# Minibinder interface with a Moorena HicA-family toxin

The target is an addiction module toxin of the HicA family from Moorena. Its site comprises a face of beta strands, the adjoining loops and one side of a helix.

Target sequence: MSQLPSLTGREIIAALEKAGFTVARVRGSHHILIHDDGRRTVIPVHFRETRGQNLMRYAVVIEKGKNSYGAYVPDLPGCVAVAETLEDVKQLITEAVIFHLEGLKEDGLSAPESVSFCEYIEVA

Starting 65-residue minibinder: PNYDEMMPTKKNMREELEEFIRKTKFKYPRGAAKKILELLDKNGDDDEDAFQRLKRQFIQFIEAQ

Here is the predicted structure of the unmutated complex.
Amino acid sequence: MSQLPSLTGREIIAALEKAGFTVARVRGSHHILIHDDGRRTVIPVHFRETRGQNLMRYAVVIEKGKNSYGAYVPDLPGCVAVAETLEDVKQLITEAVIFHLEGLKEDGLSAPESVSFCEYIEVA
Amino acid sequence: PNYDEMMPTKKNMREELEEFIRKTKFKYPRGAAKKILELLDKNGDDDEDAFQRLKRQFIQFIEAQ
Repeated sequence: MSQLPSLTGREIIAALEKAGFTVARVRGSHHILIHDDGRRTVIPVHFRETRGQNLMRYAVVIEKGKNSYGAYVPDLPGCVAVAETLEDVKQLITEAVIFHLEGLKEDGLSAPESVSFCEYIEVA
Repeated sequence: PNYDEMMPTKKNMREELEEFIRKTKFKYPRGAAKKILELLDKNGDDDEDAFQRLKRQFIQFIEAQ
């Protein structure tokens, strides 16, 4: 029951990965993990010698439709996914980004610069 | 530009993607074209929202080549 004080953030993430979670995004010390069943959680990782913000990040646009969700990456033309649930499309677009970047690397190309940013604007 | 020429049918997109896949020498654009084609085959007939999104992505992909 009181097992949290004995585990580091890295150990918790490793356990969650064994349980089917994947690290979808890292923002500072916060690692965002997503499971195929739609669960998500944020684990703070206290790393003594972090390298800062040297993360490859691409904005993802998810569009809700009547029968499915679509996802695409504005800075990676052709990087797309479709699924029946939000959870599934998040996983599929994550995999698509990885395959897309691997294909670029195999062609001897560097990853495109991430220049797109998404923001929610509150309106009255 | 003529919007009718910019609004391809599934058959037209399939044929262009198949031709592109055959002709390209590079792994990245071939992989992207294969993924779009796969999704069109799985989703393009019975899910109009998915088809319209894939159409936009097809156009953007072709324009980037």

All structures and outcomes here are computed predictions, with no experimental test behind them. Each variant is built on and compared with the reference, the best design so far. Substitutions always refer to the binder.

## Binder helix 2 and its surroundings

Y28M replaces a tyrosine that lies against target H100, G103 and L104 and hydrogen-bonds to H100 and the P77 backbone, while its own backbone bonds to D107. The variant is a poorer predicted binder. It has no reliable placement on the target, so this design may depend on the tyrosine's ring or hydroxyl.

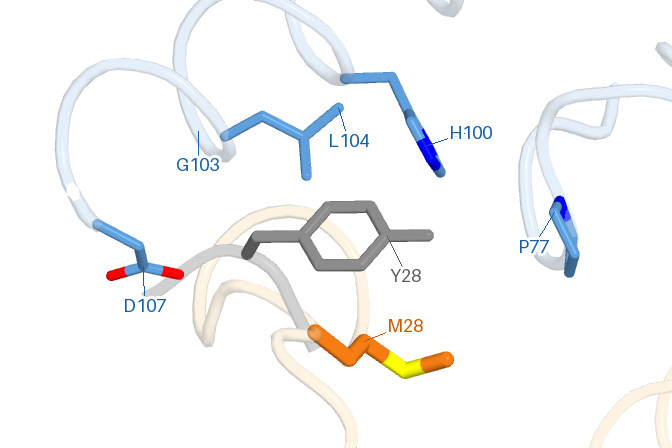
Y28M overlaid on the reference pose, with the old side chain gray, the new one orange and target P77, H100, G103, L104 and D107 blue. The close-ups each come from a single predicted structure, whose polar contacts are dashed; the text goes by what most predictions agree on, which may be fewer bonds.

A32L/L39F enlarges an alanine resting on target G78 and a leucine covering target V80, A81 and V82. This pair makes a poorer predicted binder, with an uncertain pose. Crowding at either position is a plausible cause.

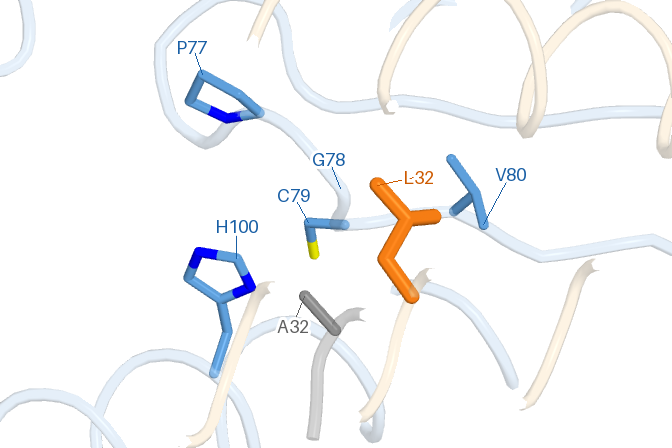
A32L overlaid on the reference pose near target G78, C79 and V80.

Y28I/R56N changes the tyrosine beside target H100 and a helix 3 arginine that forms a salt bridge with target E63. The result is a poorer predicted binder. No dependable pose emerges, and the loss of the ring cannot be separated from the loss of the charge.

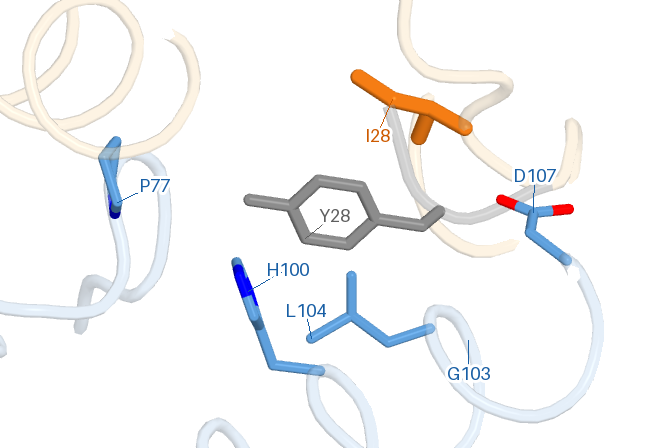
Y28I overlaid on the reference pose beside target P77, H100 and L104.

F26K/P29W/A32Y alters a phenylalanine against target D107, a proline grazing that same residue and the alanine on target G78. It too is a poorer predicted binder. Its placement is unresolved, possibly because the new aromatic side chains lack room.

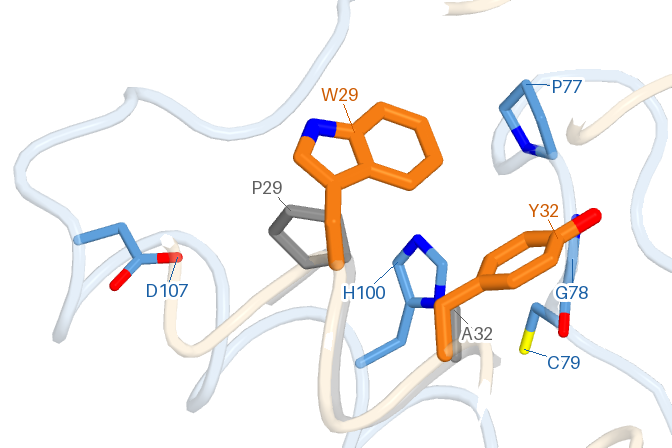
A32Y and P29W with target P77, G78, H100 and D107.

## The strand face

R53L replaces a helix 3 arginine lying against target E63 and G70. The variant is a far better predicted binder and becomes the reference. L53 sits on target G70, Y72 and V80, a largely nonpolar patch that probably suits leucine better than a charged group. Binder A50 and L54 now reach target V82 and V80, respectively, and binder Q57 hydrogen-bonds to the target G78 backbone, although binder A32 leaves G78.

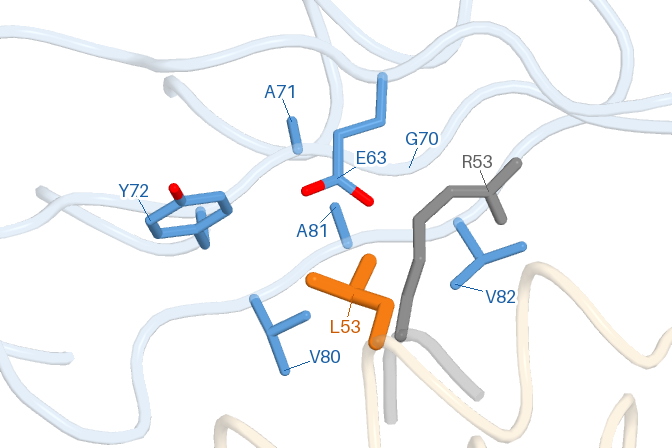
R53L among target E63, G70, Y72 and V80.

N43W/Q57F changes a loop asparagine touching target V82 and the glutamine that lies on target Y72 and V80 and bonds to G78. A far poorer predicted binder results. W43 spreads over target S68, V82, A83 and E84, while F57 keeps the packing but cannot make the hydrogen bond. Binder A50 and F61 lose target V82 and G78, respectively. The missing bond, the added bulk or both may be responsible.

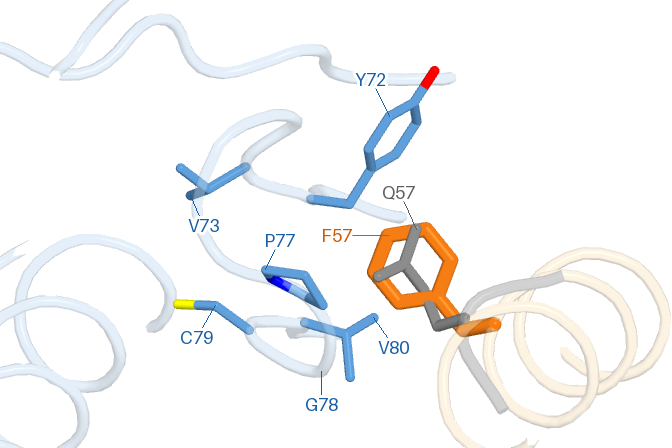
Q57F beside target Y72, G78 and V80.

## The target helix and the flanking loops

Y28M, now alongside L53, removes the tyrosine that bonds to target H100 and also contacts G103 and L104. This is a far poorer predicted binder, without a trustworthy pose. The improved strand packing apparently cannot make up for the change.

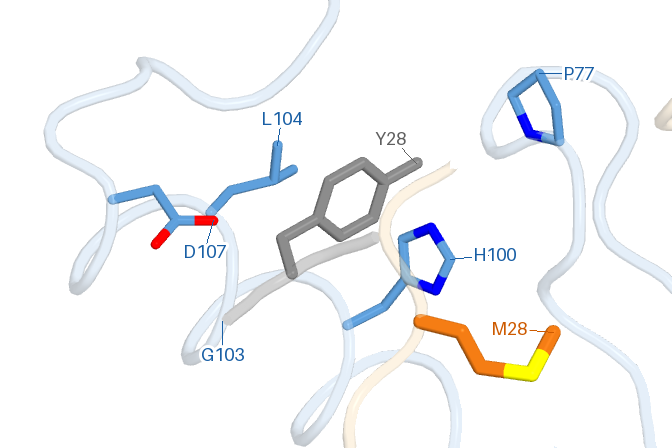
Y28M overlaid on the reference pose near target H100, G103 and L104.

F26R/D47L/D49Y replaces the phenylalanine on target D107, an aspartate hydrogen-bonded to target S68, and another that touches target G65 and bonds to the K66 backbone. Together they give a far poorer predicted binder. The pose shifts: R26 and L47 find no lasting partner, while Y49 bonds to target E63 and contacts G65, G70 and V82. Binder G31 and K35 take over bonds to target D107 and E106 from binder K27. The aspartates may have helped hold the binder in register.

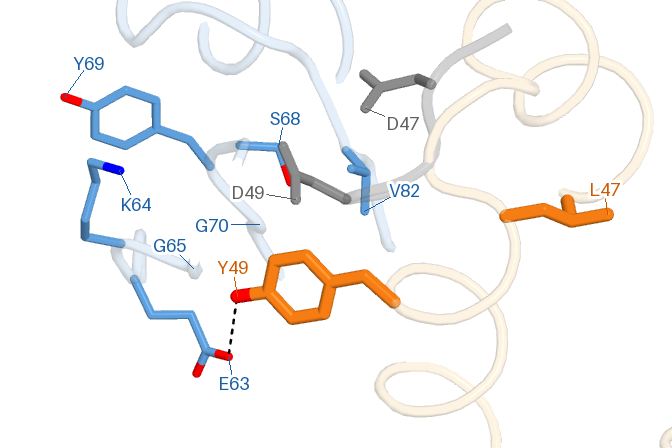
D49Y and D47L near target E63, G65, S68 and V82, with the reference overlaid on the new pose.

F26L/Y28M exchanges the aromatic residues facing target D107 and H100. The variant is a far poorer predicted binder. Neither new residue keeps a steady contact, and binder K27 loses its bonds to target E106 and D107, suggesting that this segment lifts off the target helix.

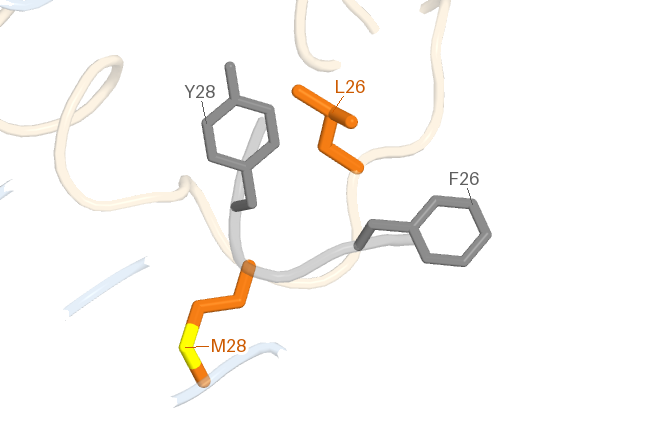
Y28M and F26L, with the reference overlaid on the new pose and no target residue near enough to draw.

## The backbone around target G78 and V80

K35N/F61L shortens a helix 2 lysine that only brushes target V80 and a helix 3 phenylalanine on target P77 and G78. This makes a far better predicted binder, and both substitutions carry forward. N35 hydrogen-bonds to the target V80 backbone, and L61 stays on G78. A short amide suits exposed strand backbone and may explain the gain, though neither substitution is tested alone.

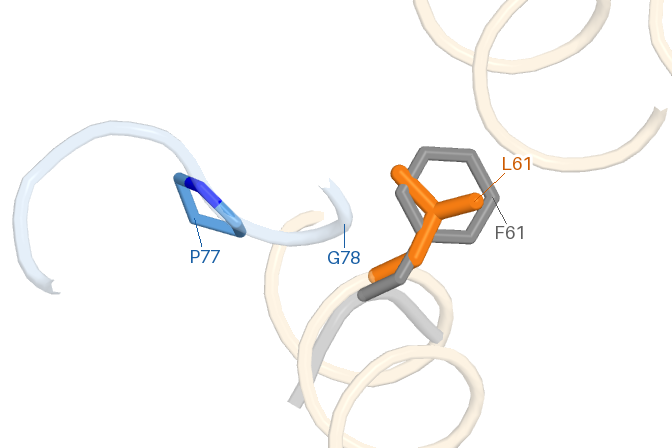
F61L beside target P77 and G78.

F26Y/Q57M adds a hydroxyl to the ring on target D107 and replaces the glutamine bonded to target G78. The outcome is a far poorer predicted binder. It adopts a different pose, with Y26 disengaged and M57 against target E63, G70, A71, Y72 and V82. As with Q57F, losing the amide may remove a bond that positions helix 3.

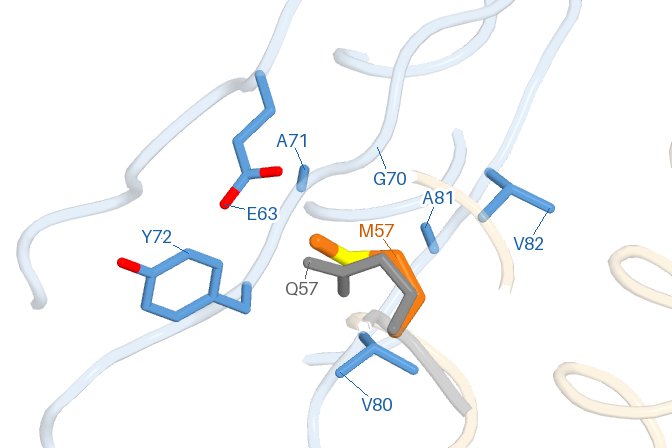
Q57M near target E63, G70, Y72 and V82, with the reference overlaid on the new pose.

## Around target H100, E106 and D107

Y28H replaces a tyrosine that, in this reference, bonds to the target P77 backbone and rests on H100, G103 and L104. The variant is a comparable predicted binder, so the reference stays. H28 keeps the packing and bonds to target H100, while binder L61 loses target G78. One polar ring seems able to stand in for another.

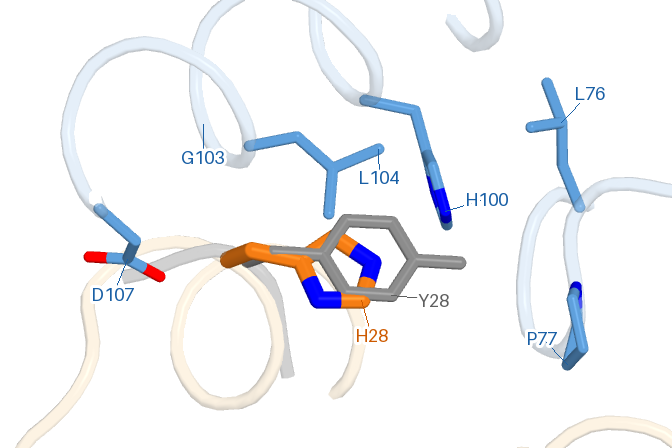
Y28H among target P77, H100, G103 and L104.

Y28E/L54F/L61E changes that tyrosine and the leucines on target V80 and G78. It is a far poorer predicted binder, and no pose can be assigned with confidence. Partly burying the carboxylates could be costly, as could fitting a ring at position 54.

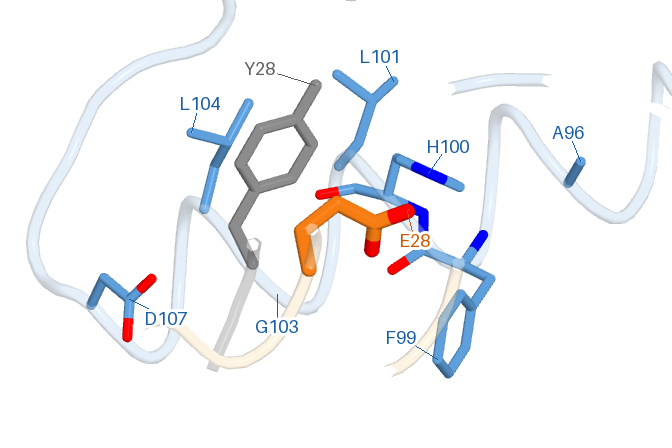
Y28E overlaid on the reference pose near target F99, H100, L104 and D107.

F26R/K27E alters the phenylalanine on target D107 and the lysine salt-bridged to target E106. The pair yields a far poorer predicted binder. R26 only skims target D107 and L109, and binder L61 loses target G78. E27 retains its backbone bond to target D107 but puts a negative charge beside E106, so repulsion probably contributes.

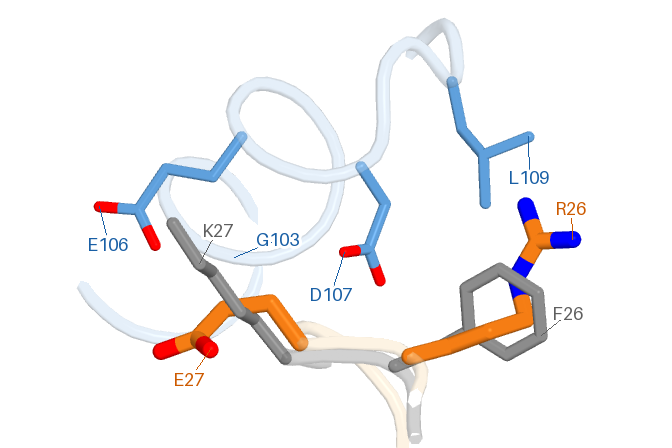
K27E and F26R with target E106, D107 and L109.

F26K/Y28M/N43I replaces the phenylalanine on target D107, the tyrosine bonded to target P77 and the asparagine on target V82. The variant is a better predicted binder and becomes the reference. K26 stays on target D107, M28 keeps the helix packing and backbone bond, and I43 hardly reaches target V82. Binder K27 and D47 gain contacts with target G103 and N67, respectively. No single substitution can be credited. Methionine may be tolerated now because K35N/F61L steadies the interface, or because its neighbor at 26 differs.

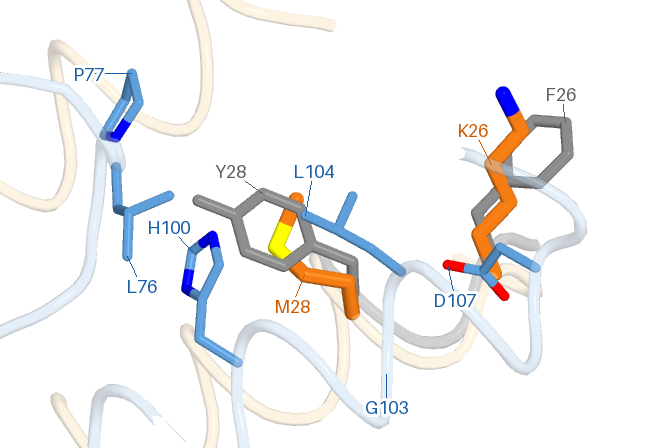
Y28M and F26K beside target P77, H100, L104 and D107.

## The loop at target G65 and K66

D49S shortens the aspartate that touches target G65 and bonds to the K66 backbone. It is neither a better nor a poorer predicted binder to any clear degree, and is not retained. S49 makes only glancing contact, and binder D47 loses target N67, suggesting that these contacts contribute little.

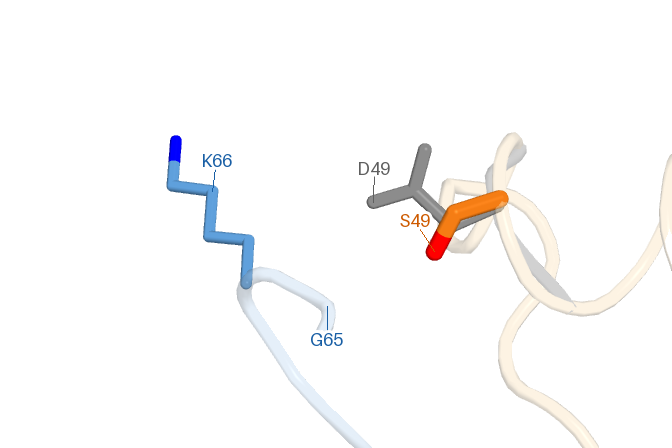
D49S next to target G65 and K66.

## Between the target helix and strands

M28R/I43V/L54K changes the methionine on the target helix, the isoleucine grazing target V82 and a leucine covering target V80 and V82. This combination is a far poorer predicted binder. R28 preserves the packing and bonds to the target P77 backbone, and V43 contacts V82, but K54 largely leaves the valines. Binder K27, D47 and A50 also lose contacts. Placing a charge at a nonpolar patch is a likely cause, though L54K is not isolated.

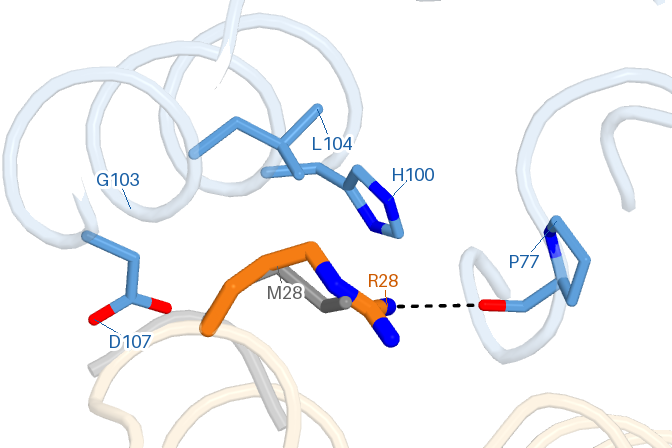
M28R among target P77, H100, L104 and D107.

M28Q puts an amide in place of the methionine on target H100, G103 and L104. The result is a similar predicted binder, and M28 stays. Q28 keeps those contacts and bonds to target H100, and binder Q60 reaches target P77. Binder K27 and L61 lose target G103 and G78, respectively, so gains and losses may cancel.

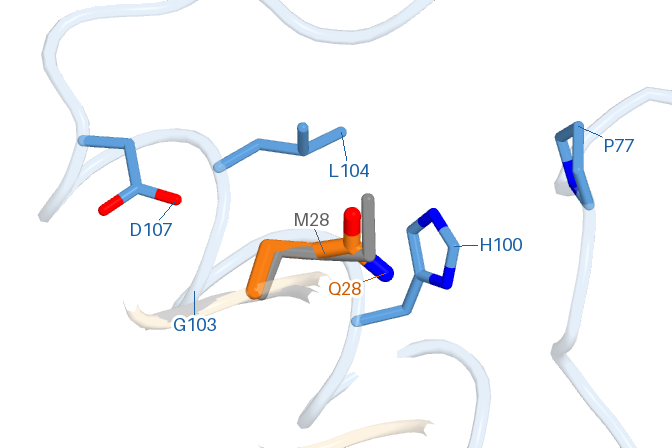
M28Q beside target H100, G103 and L104.

M28Y/Q57M replaces the same methionine and the glutamine that contacts target Y72, V80 and the G78 backbone. The variant is a poorer predicted binder. Y28 regains the bond to target P77, while M57 keeps the packing without the hydrogen bond. Binder Q60 bonds to target G78 instead, and binder L54 loses target V82. Since tyrosine serves in earlier references, Q57M is the likelier cause.

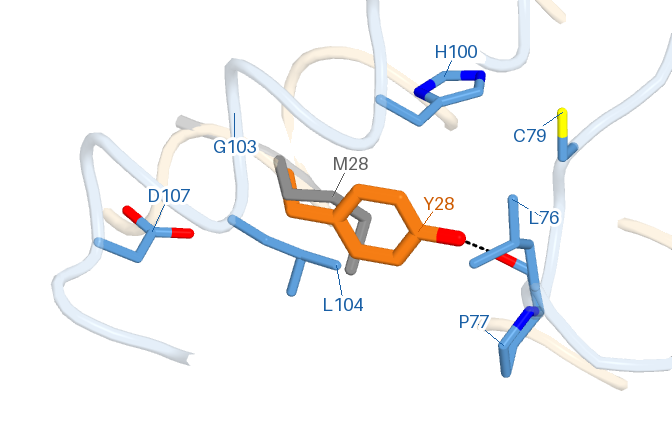
M28Y with target P77, H100, L104 and D107.

## The whole interface

The best design carries F26K/Y28M/K35N/N43I/R53L/F61L. It is a far better predicted binder than the start, with a confidently modelled interface.

Final sequence: PNYDEMMPTKKNMREELEEFIRKTKKKMPRGAAKNILELLDKIGDDDEDAFQLLKRQFIQLIEAQ

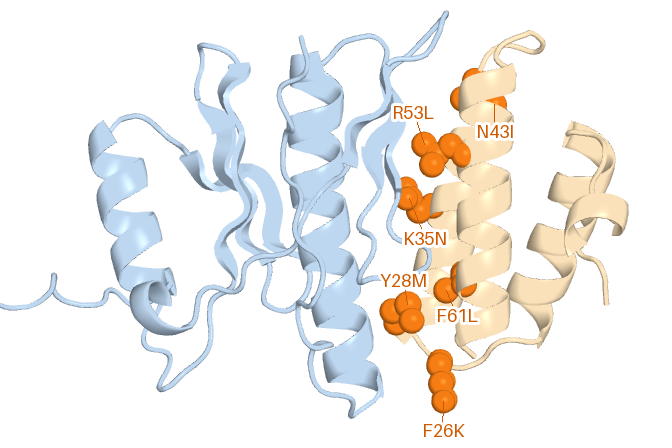
The final complex, with the target pale blue, the binder pale orange and side chains that differ from the start as orange spheres.

The predictions favor nonpolar side chains over target G70, Y72, V80 and V82. Leucine at binder position 53 has the clearest support, and binder I36, L39, A50 and L54 complete the patch. Beside it, they favor amides that bond to target backbone: binder N35, introduced together with L61, at target V80, and binder Q57 at target G78.

At the target helix, the favored arrangement pairs binder K27 with target E106 and bonds the backbone of positions 27 and 28 to target D107. Position 28 needs a side chain that covers target H100, G103 and L104. Tyrosine is preferred to methionine in the earlier designs, while the later ones accept histidine, methionine or glutamine. At the other edge, position 49 tolerates serine.

The predictions argue against an acid at 27, bulk at 32, a charge or ring at 54 and a nonpolar replacement at 57, although each of these appears only alongside other substitutions.